# Designing a nanobody against a Halobacillus DUF3221 domain-containing protein

Target sequence: MLTLCLITGCTNAGPIKSFEGYFHTVEASNTLRIDCSSAVQENDPYDTDIGYMCKVEVTENTIIETEDGKKLNVNDLAELDVEKTNTPKGVKVDLAEEQDINTSSSSREGLKASKIVISN

Starting nanobody, numbered sequentially like the target: QVQLVESGGGLVQAGGSLRLSCAASGSISSILEMGWYRQAPGKERELVAAIIVRRGRKYYADSVKGRFTISRDNAKNTVYLQMNSLKPEDTAVYYCAAYDRRALSYYWGQGTQVTVSS

Predicted starting complex, target first:
Amino acid sequence: MLTLCLITGCTNAGPIKSFEGYFHTVEASNTLRIDCSSAVQENDPYDTDIGYMCKVEVTENTIIETEDGKKLNVNDLAELDVEKTNTPKGVKVDLAEEQDINTSSSSREGLKASKIVISN
Amino acid sequence: QVQLVESGGGLVQAGGSLRLSCAASGSISSILEMGWYRQAPGKERELVAAIIVRRGRKYYADSVKGRFTISRDNAKNTVYLQMNSLKPEDTAVYYCAAYDRRALSYYWGQGTQVTVSS
């Protein structure tokens, strides 16, 4: 049996500074749950039953706004959860530091945002 | 106001299988997600698998993909975790979890021990 690949995930999965996804909901600890499947390299885009969840912490330094510049807070996001909208809201997350989202499910937790832009 | 009743844990040899069940009752209309977390000694609690109640989208820890399958019986408000090809590193207390989107918090079961021996 051939060894499949030395490079699986290692060079293509470097830390990132931003990603796009779909807003899911807010946890009580000011943590956003964001479906980040489109940004995860191992994601199979043809398997719509399986997703990847990123947990993004909102700090006092995190800017949250709409695409047209309206400032929001975490409580405003709770009103936009995935069950209250016909289509999940798109989001772009700028991370406070480069972080890995590809190595494991634990690497997708504890992400810290500098800016979050939620689509209309 | 949500009660979660787990079952199906136990001792199994490596390579074996177990099926966990979790039945939810009570004020469940605002439950967004149900699933399983686990905690091994000396480690933090980690997600194993979750399913979005209404949409059916599933999320798995990377370490269990291809081996574990989450499913839901909507009529019984019950989720199942089929655990195949079990390894010693799967040994943990497995907690059923239900995420309430109104309370913005989880309800937790009491946990069930899964022990995988060589």

All structures here are modeled, so every effect on binding is a prediction rather than a measurement.

## Y106Q

The CDR3 substitution Y106Q is predicted to be damaging. The binder's Tyr106 hydrogen-bonds to target Glu27 and Arg33, whereas the glutamine variant has no reliable placement on the target. Glutamine can also form hydrogen bonds, so the tyrosine's reach and rigidity may be what matters. The starting design remains the lead.

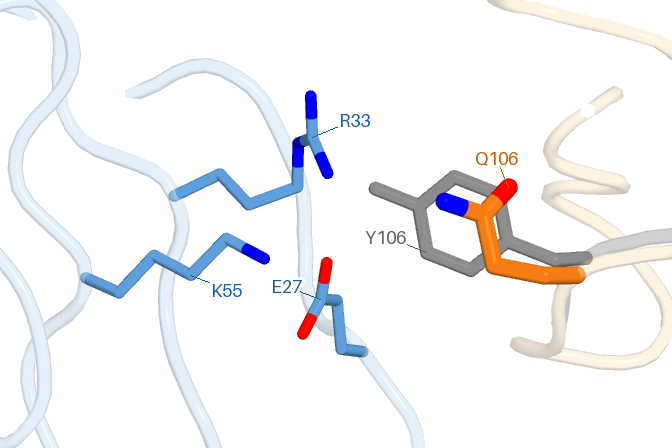
Y106Q beside target Glu27, Arg33 and Lys55, with the old side chain gray, the new one orange and target residues blue. In every panel, a dashed line is a polar contact in that particular model; some don't hold up in repeat predictions, and the text doesn't count them.

## K58F

In CDR2, K58F is also predicted to be damaging. The binder's Lys58 pairs its backbone with those of target Asp49 and Gly51 and rests against Ile50. With phenylalanine, the binding mode becomes uncertain. Backbone bonds do not require lysine, so these contacts leave the result largely unexplained, though a flexible, positive side chain may suit the acidic surroundings better. Lysine stays.

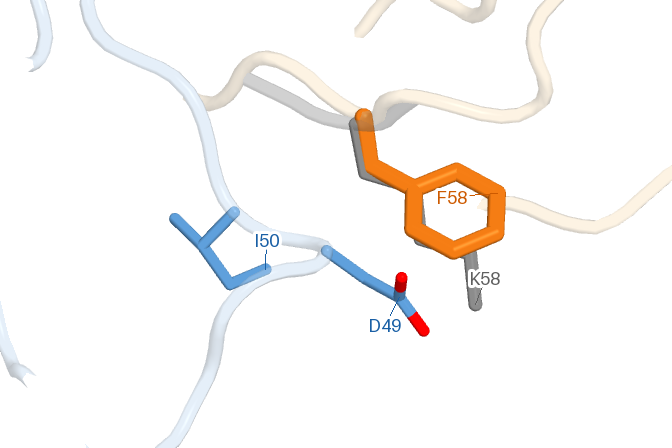
K58F with target Asp49 and Ile50.

## I52V

Shortening a CDR2 side chain with I52V is predicted to be highly advantageous. The binder's Ile52 lies against target His24, while valine only grazes His24 and Glu83.

The gains appear nearby. Binder Glu33 acquires a hydrogen bond to target His24, binder Tyr59 settles against target Asp35, and binder Leu32 exchanges target Thr25 for Val82. Removing one methyl group plausibly gives these neighbors room to fit. This design becomes the current lead.

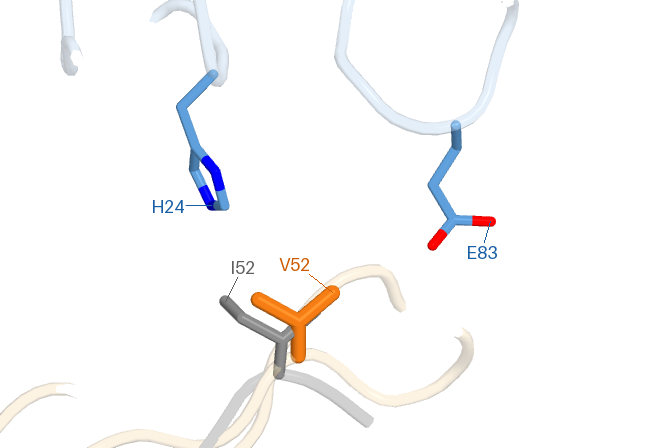
I52V near target His24 and Glu83.

## R101S

Relative to the new lead, R101S in CDR3 is predicted to be damaging. The binder's Arg101 forms a salt bridge with target Asp81 and lies along Glu83 and Lys84. Serine hardly reaches Asp81 or Lys84, and binder Leu32 also loses contact with target His24. The salt bridge and long side chain seem worth more than any relief from repulsion by Lys84, and arginine is retained.

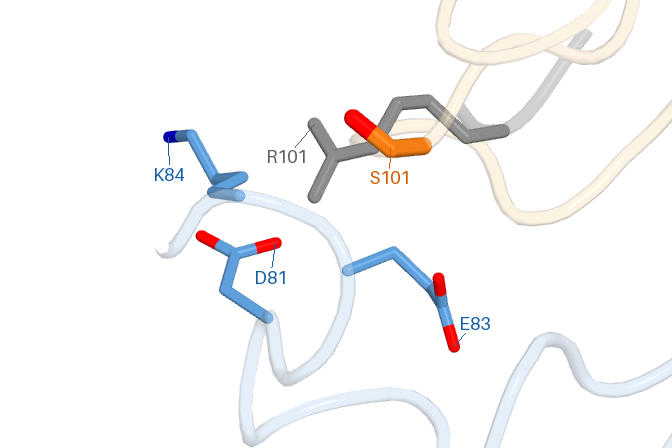
R101S with target Asp81, Glu83 and Lys84.

## E33N

The CDR1 substitution E33N is predicted to be severely damaging. The binder's Glu33 hydrogen-bonds to target His24 and forms a salt bridge with target Arg33. Asparagine is shorter and neutral, and the variant cannot be positioned with confidence. Losing the charge is a likely cause, although this design alone cannot separate charge from length. The lead is unchanged.

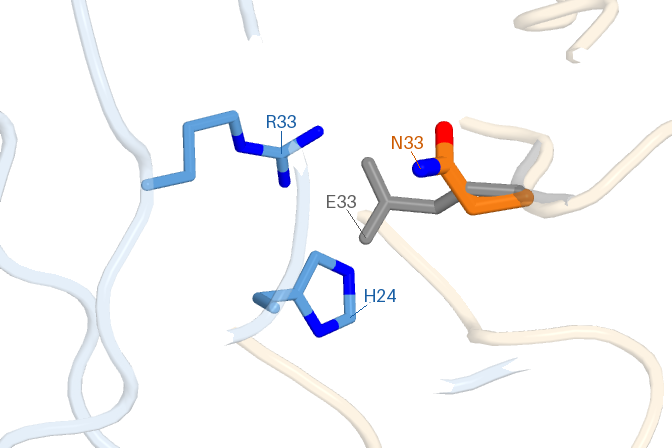
E33N, laid onto the earlier design's pose, with target His24 and Arg33.

## R55K + Y59S

Together, the CDR2 substitutions R55K + Y59S are predicted to be very damaging. In the current lead, Arg55 rests on target Val82 and Pro88, while Tyr59 hydrogen-bonds to target Asp35 and covers Asp35, Gly51, Tyr52 and Met53. No dependable complex emerges for the variant. Lysine preserves the charge and serine a hydroxyl, but both side chains change shape, and either could be responsible. Neither is kept.

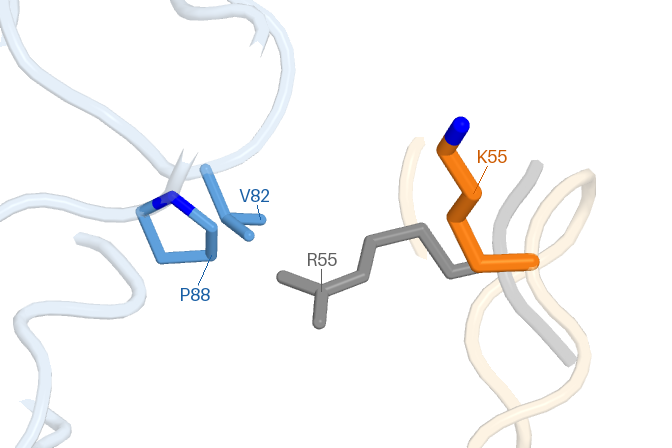
R55K, laid onto the earlier design's pose, with target Val82 and Pro88.

## Y59T

On its own, Y59T is predicted to be strongly damaging, and it is set aside. The variant has no well-defined binding mode. Threonine has a hydroxyl, but holds it close to the backbone, probably too far from target Asp35. It also lacks the ring that spans target Gly51, Tyr52 and Met53.

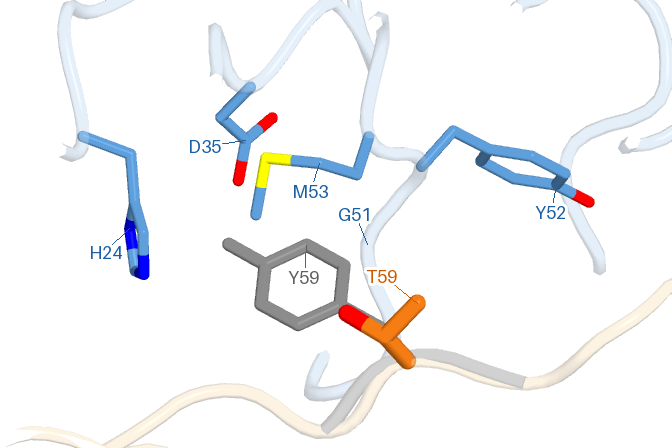
Y59T, laid onto the earlier design's pose, with target His24, Asp35, Gly51, Tyr52 and Met53.

## L32Y

Enlarging a CDR1 side chain with L32Y is predicted to be highly damaging. The binder's Leu32 fits among target His24, Val82 and Glu83, but with tyrosine the placement is unreliable. A longer, rigid ring may crowd this space. The lead keeps leucine.

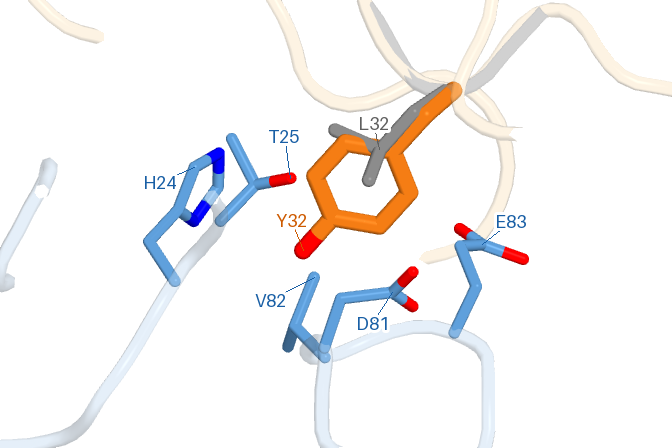
L32Y, laid onto the earlier design's pose, with target His24, Thr25, Asp81, Val82 and Glu83.

## E33S

E33S is predicted to be severely damaging and is not adopted. As with asparagine, the model finds no convincing complex. Serine cannot form the salt bridge to target Arg33 and may fall short of target His24. Two neutral, polar replacements now suggest that hydrogen-bonding ability alone is insufficient here.

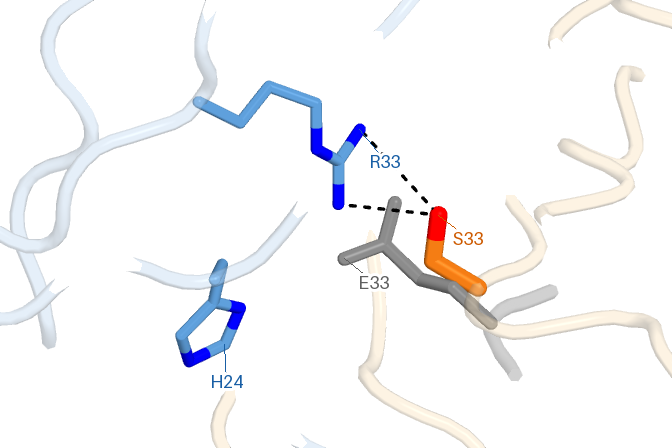
E33S with target His24 and Arg33.

## Y99T

In CDR3, Y99T is predicted to be very damaging. The binder's Tyr99 lies against target Thr25 and hydrogen-bonds to the backbone of Val26. The threonine variant lacks a trustworthy fit. Because it gives up both the ring and the distant hydroxyl, this design cannot tell us which matters. The lead stands.

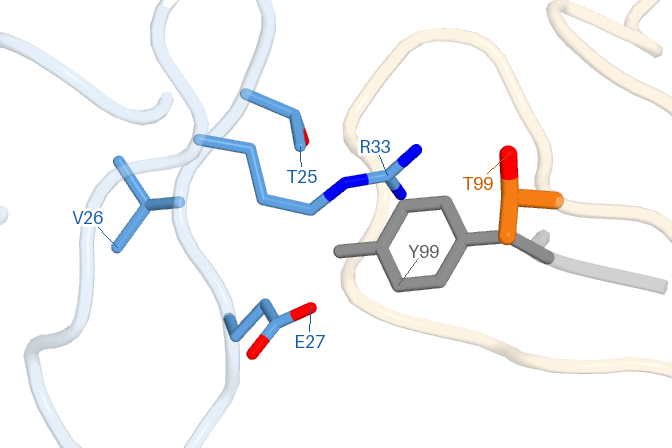
Y99T with target Thr25, Val26, Glu27 and Arg33.

## Y59I

Y59I is predicted to be strongly damaging, leaving the lead in place. The variant's orientation on the target is unresolved. Isoleucine is hydrophobic, but it can neither hydrogen-bond to target Asp35 nor present a flat face to Gly51, Tyr52 and Met53. Nonpolar bulk alone appears inadequate.

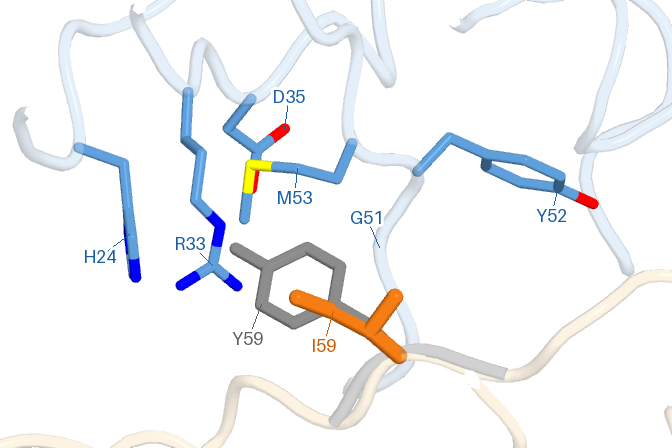
Y59I, laid onto the earlier design's pose, with target His24, Arg33, Asp35, Gly51, Tyr52 and Met53.

## R55L + Y59S

The pair R55L + Y59S is predicted to be highly damaging, and both substitutions are dropped. Leucine could in principle preserve Arg55's contact with target Val82 and Pro88, yet no credible complex results. The other replacements of binder Tyr59 suggest that serine could account for this, so we learn little about position 55.

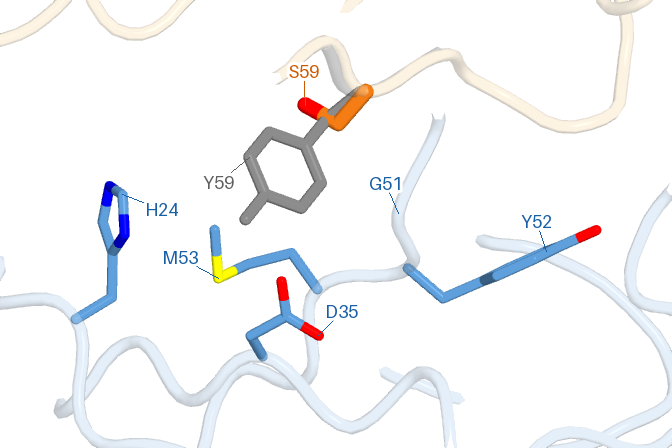
Y59S, laid onto the earlier design's pose, with target His24, Asp35, Gly51, Tyr52 and Met53.

## Y59R

Y59R, too, is predicted to be severely damaging. Arginine is long and could pair with target Asp35, but the variant's placement remains uncertain. It may miss the ring's packing or be repelled by nearby target Arg33. Tyrosine stays, apparently because it combines a broad ring with a well-placed hydroxyl.

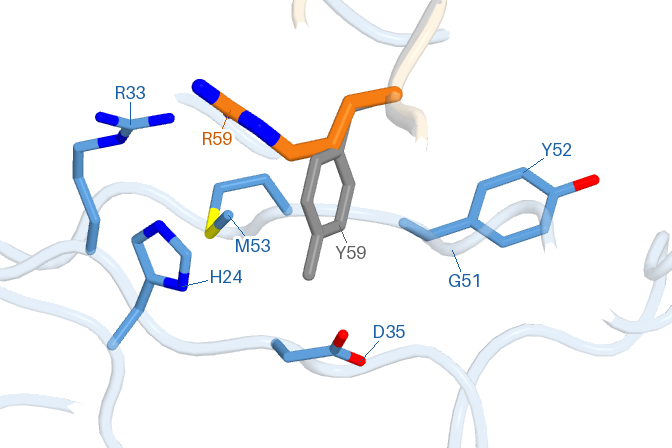
Y59R, laid onto the earlier design's pose, with target His24, Arg33, Asp35, Gly51, Tyr52 and Met53.

## E33D + A103L

Combining E33D in CDR1 with A103L in CDR3 is predicted to be advantageous. The binder's Asp33 keeps both the hydrogen bond to target His24 and the salt bridge to target Arg33. Aspartate is about the size of asparagine, which points to charge as the feature the neutral variants lacked.

Neither alanine nor leucine at binder position 103 touches the target consistently. Elsewhere, binder Leu32 regains target Thr25, binder Lys65 stops packing against target Tyr52, and binder Tyr106 loses its bond to target Arg33. These shifts do not clearly explain the gain, and neither substitution can be credited alone. Both enter the current lead.

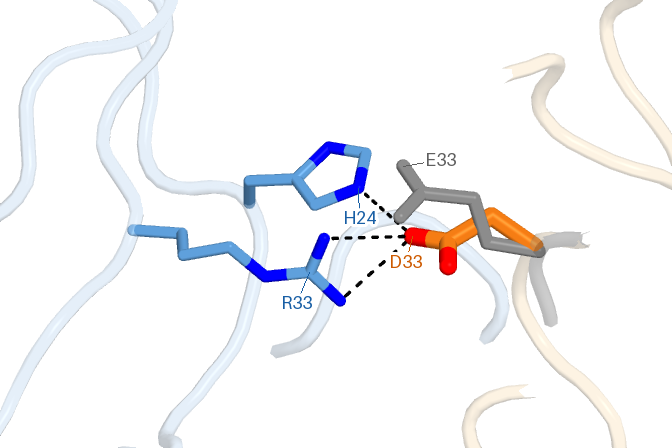
E33D with target His24 and Arg33.

## R54L + R55V

In CDR2, R54L + R55V is predicted to be very damaging. The lead's Arg54 forms a salt bridge with target Glu83 and hydrogen-bonds to the Val82 backbone. Its Arg55 bonds to the backbones of target Val82 and Thr85 and rests against Val82 and Pro88. The variant has no dependable binding mode, plausibly because nonpolar side chains cannot supply those bonds. The share of each substitution is unknown, and both arginines stay.

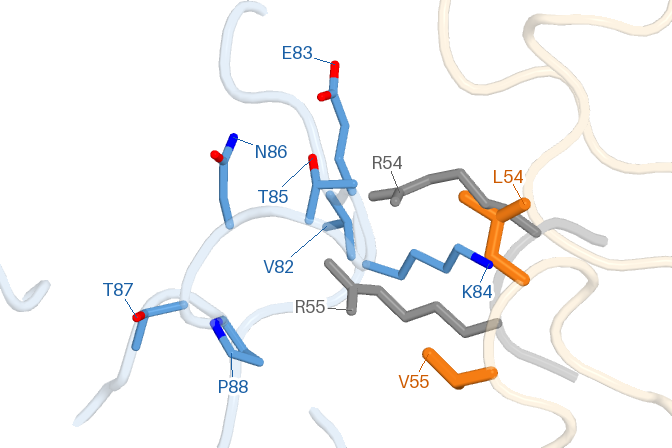
R54L + R55V beside the target segment from Val82 to Pro88.

## Y99F

Removing a hydroxyl with Y99F is predicted to be advantageous. The binder's Phe99 still lies against target Thr25 and Glu27, but gives up the hydrogen bond to Val26. Binder Leu104 gains contact with target Val26, Glu27 and Ala78.

There are losses too: binder Leu32 leaves target Thr25, while binder Arg54 loses its salt bridge to target Glu83 and binder Arg101 its packing there. Read alongside Y99T, this suggests that the ring matters and the hydroxyl is dispensable, perhaps even obstructing closer CDR3 packing. This design becomes the lead.

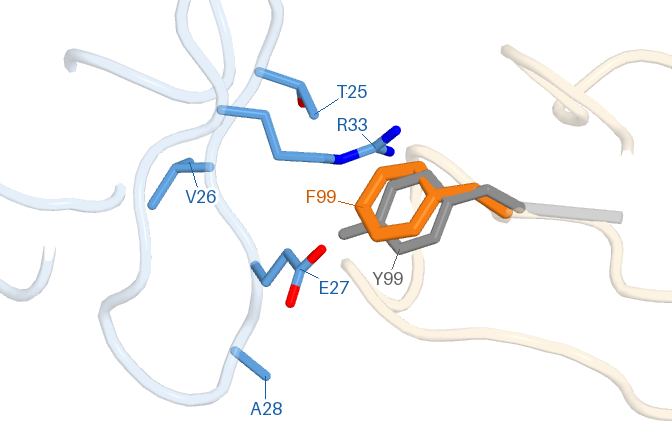
Y99F with target Thr25, Val26, Glu27, Ala28 and Arg33.

## The resulting nanobody

The best design carries E33D + I52V + Y99F + A103L. Its interface is modeled with confidence, and it is predicted to be a large improvement on the start.

Final sequence: QVQLVESGGGLVQAGGSLRLSCAASGSISSILDMGWYRQAPGKERELVAAIVVRRGRKYYADSVKGRFTISRDNAKNTVYLQMNSLKPEDTAVYYCAAFDRRLLSYYWGQGTQVTVSS

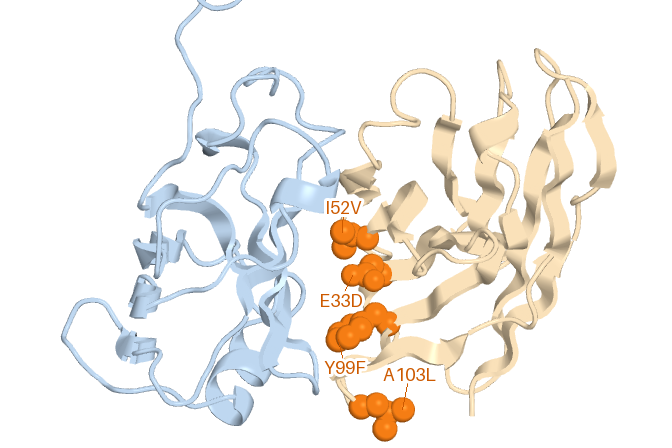
The final complex, with the target pale blue, the binder pale orange and side chains that differ from the start as orange spheres.

## What this target wants from a binder

Around target His24 and Arg33, the predictions favor an acidic residue at binder position 33, flanked by leucine at 32 and a compact valine at 52. They favor tyrosine at 59 to bond with target Asp35 and cover Gly51 through Met53, and lysine at 58 beside target Asp49. In CDR3, they favor phenylalanine at 99 against target Thr25 and Glu27, arginine at 101 for Asp81, and tyrosine at 106 for Glu27.

Binder Arg54 and Arg55 engage the target's Val82 to Pro88 loop, though neither was changed alone. Binder Arg57 and Asp62 form salt bridges with target Asp35 and Arg108, respectively, and binder Leu104 pairs its backbone with that of target Ala28, but these positions remain untested.

The predictions argue against neutralizing binder position 33, putting large rings at 32 or 58, removing the rings at 59, 99 or 106, shrinking 101 to serine, or making both 54 and 55 nonpolar. The changes they favor at this interface are small ones that preserve charge and aromatic surface.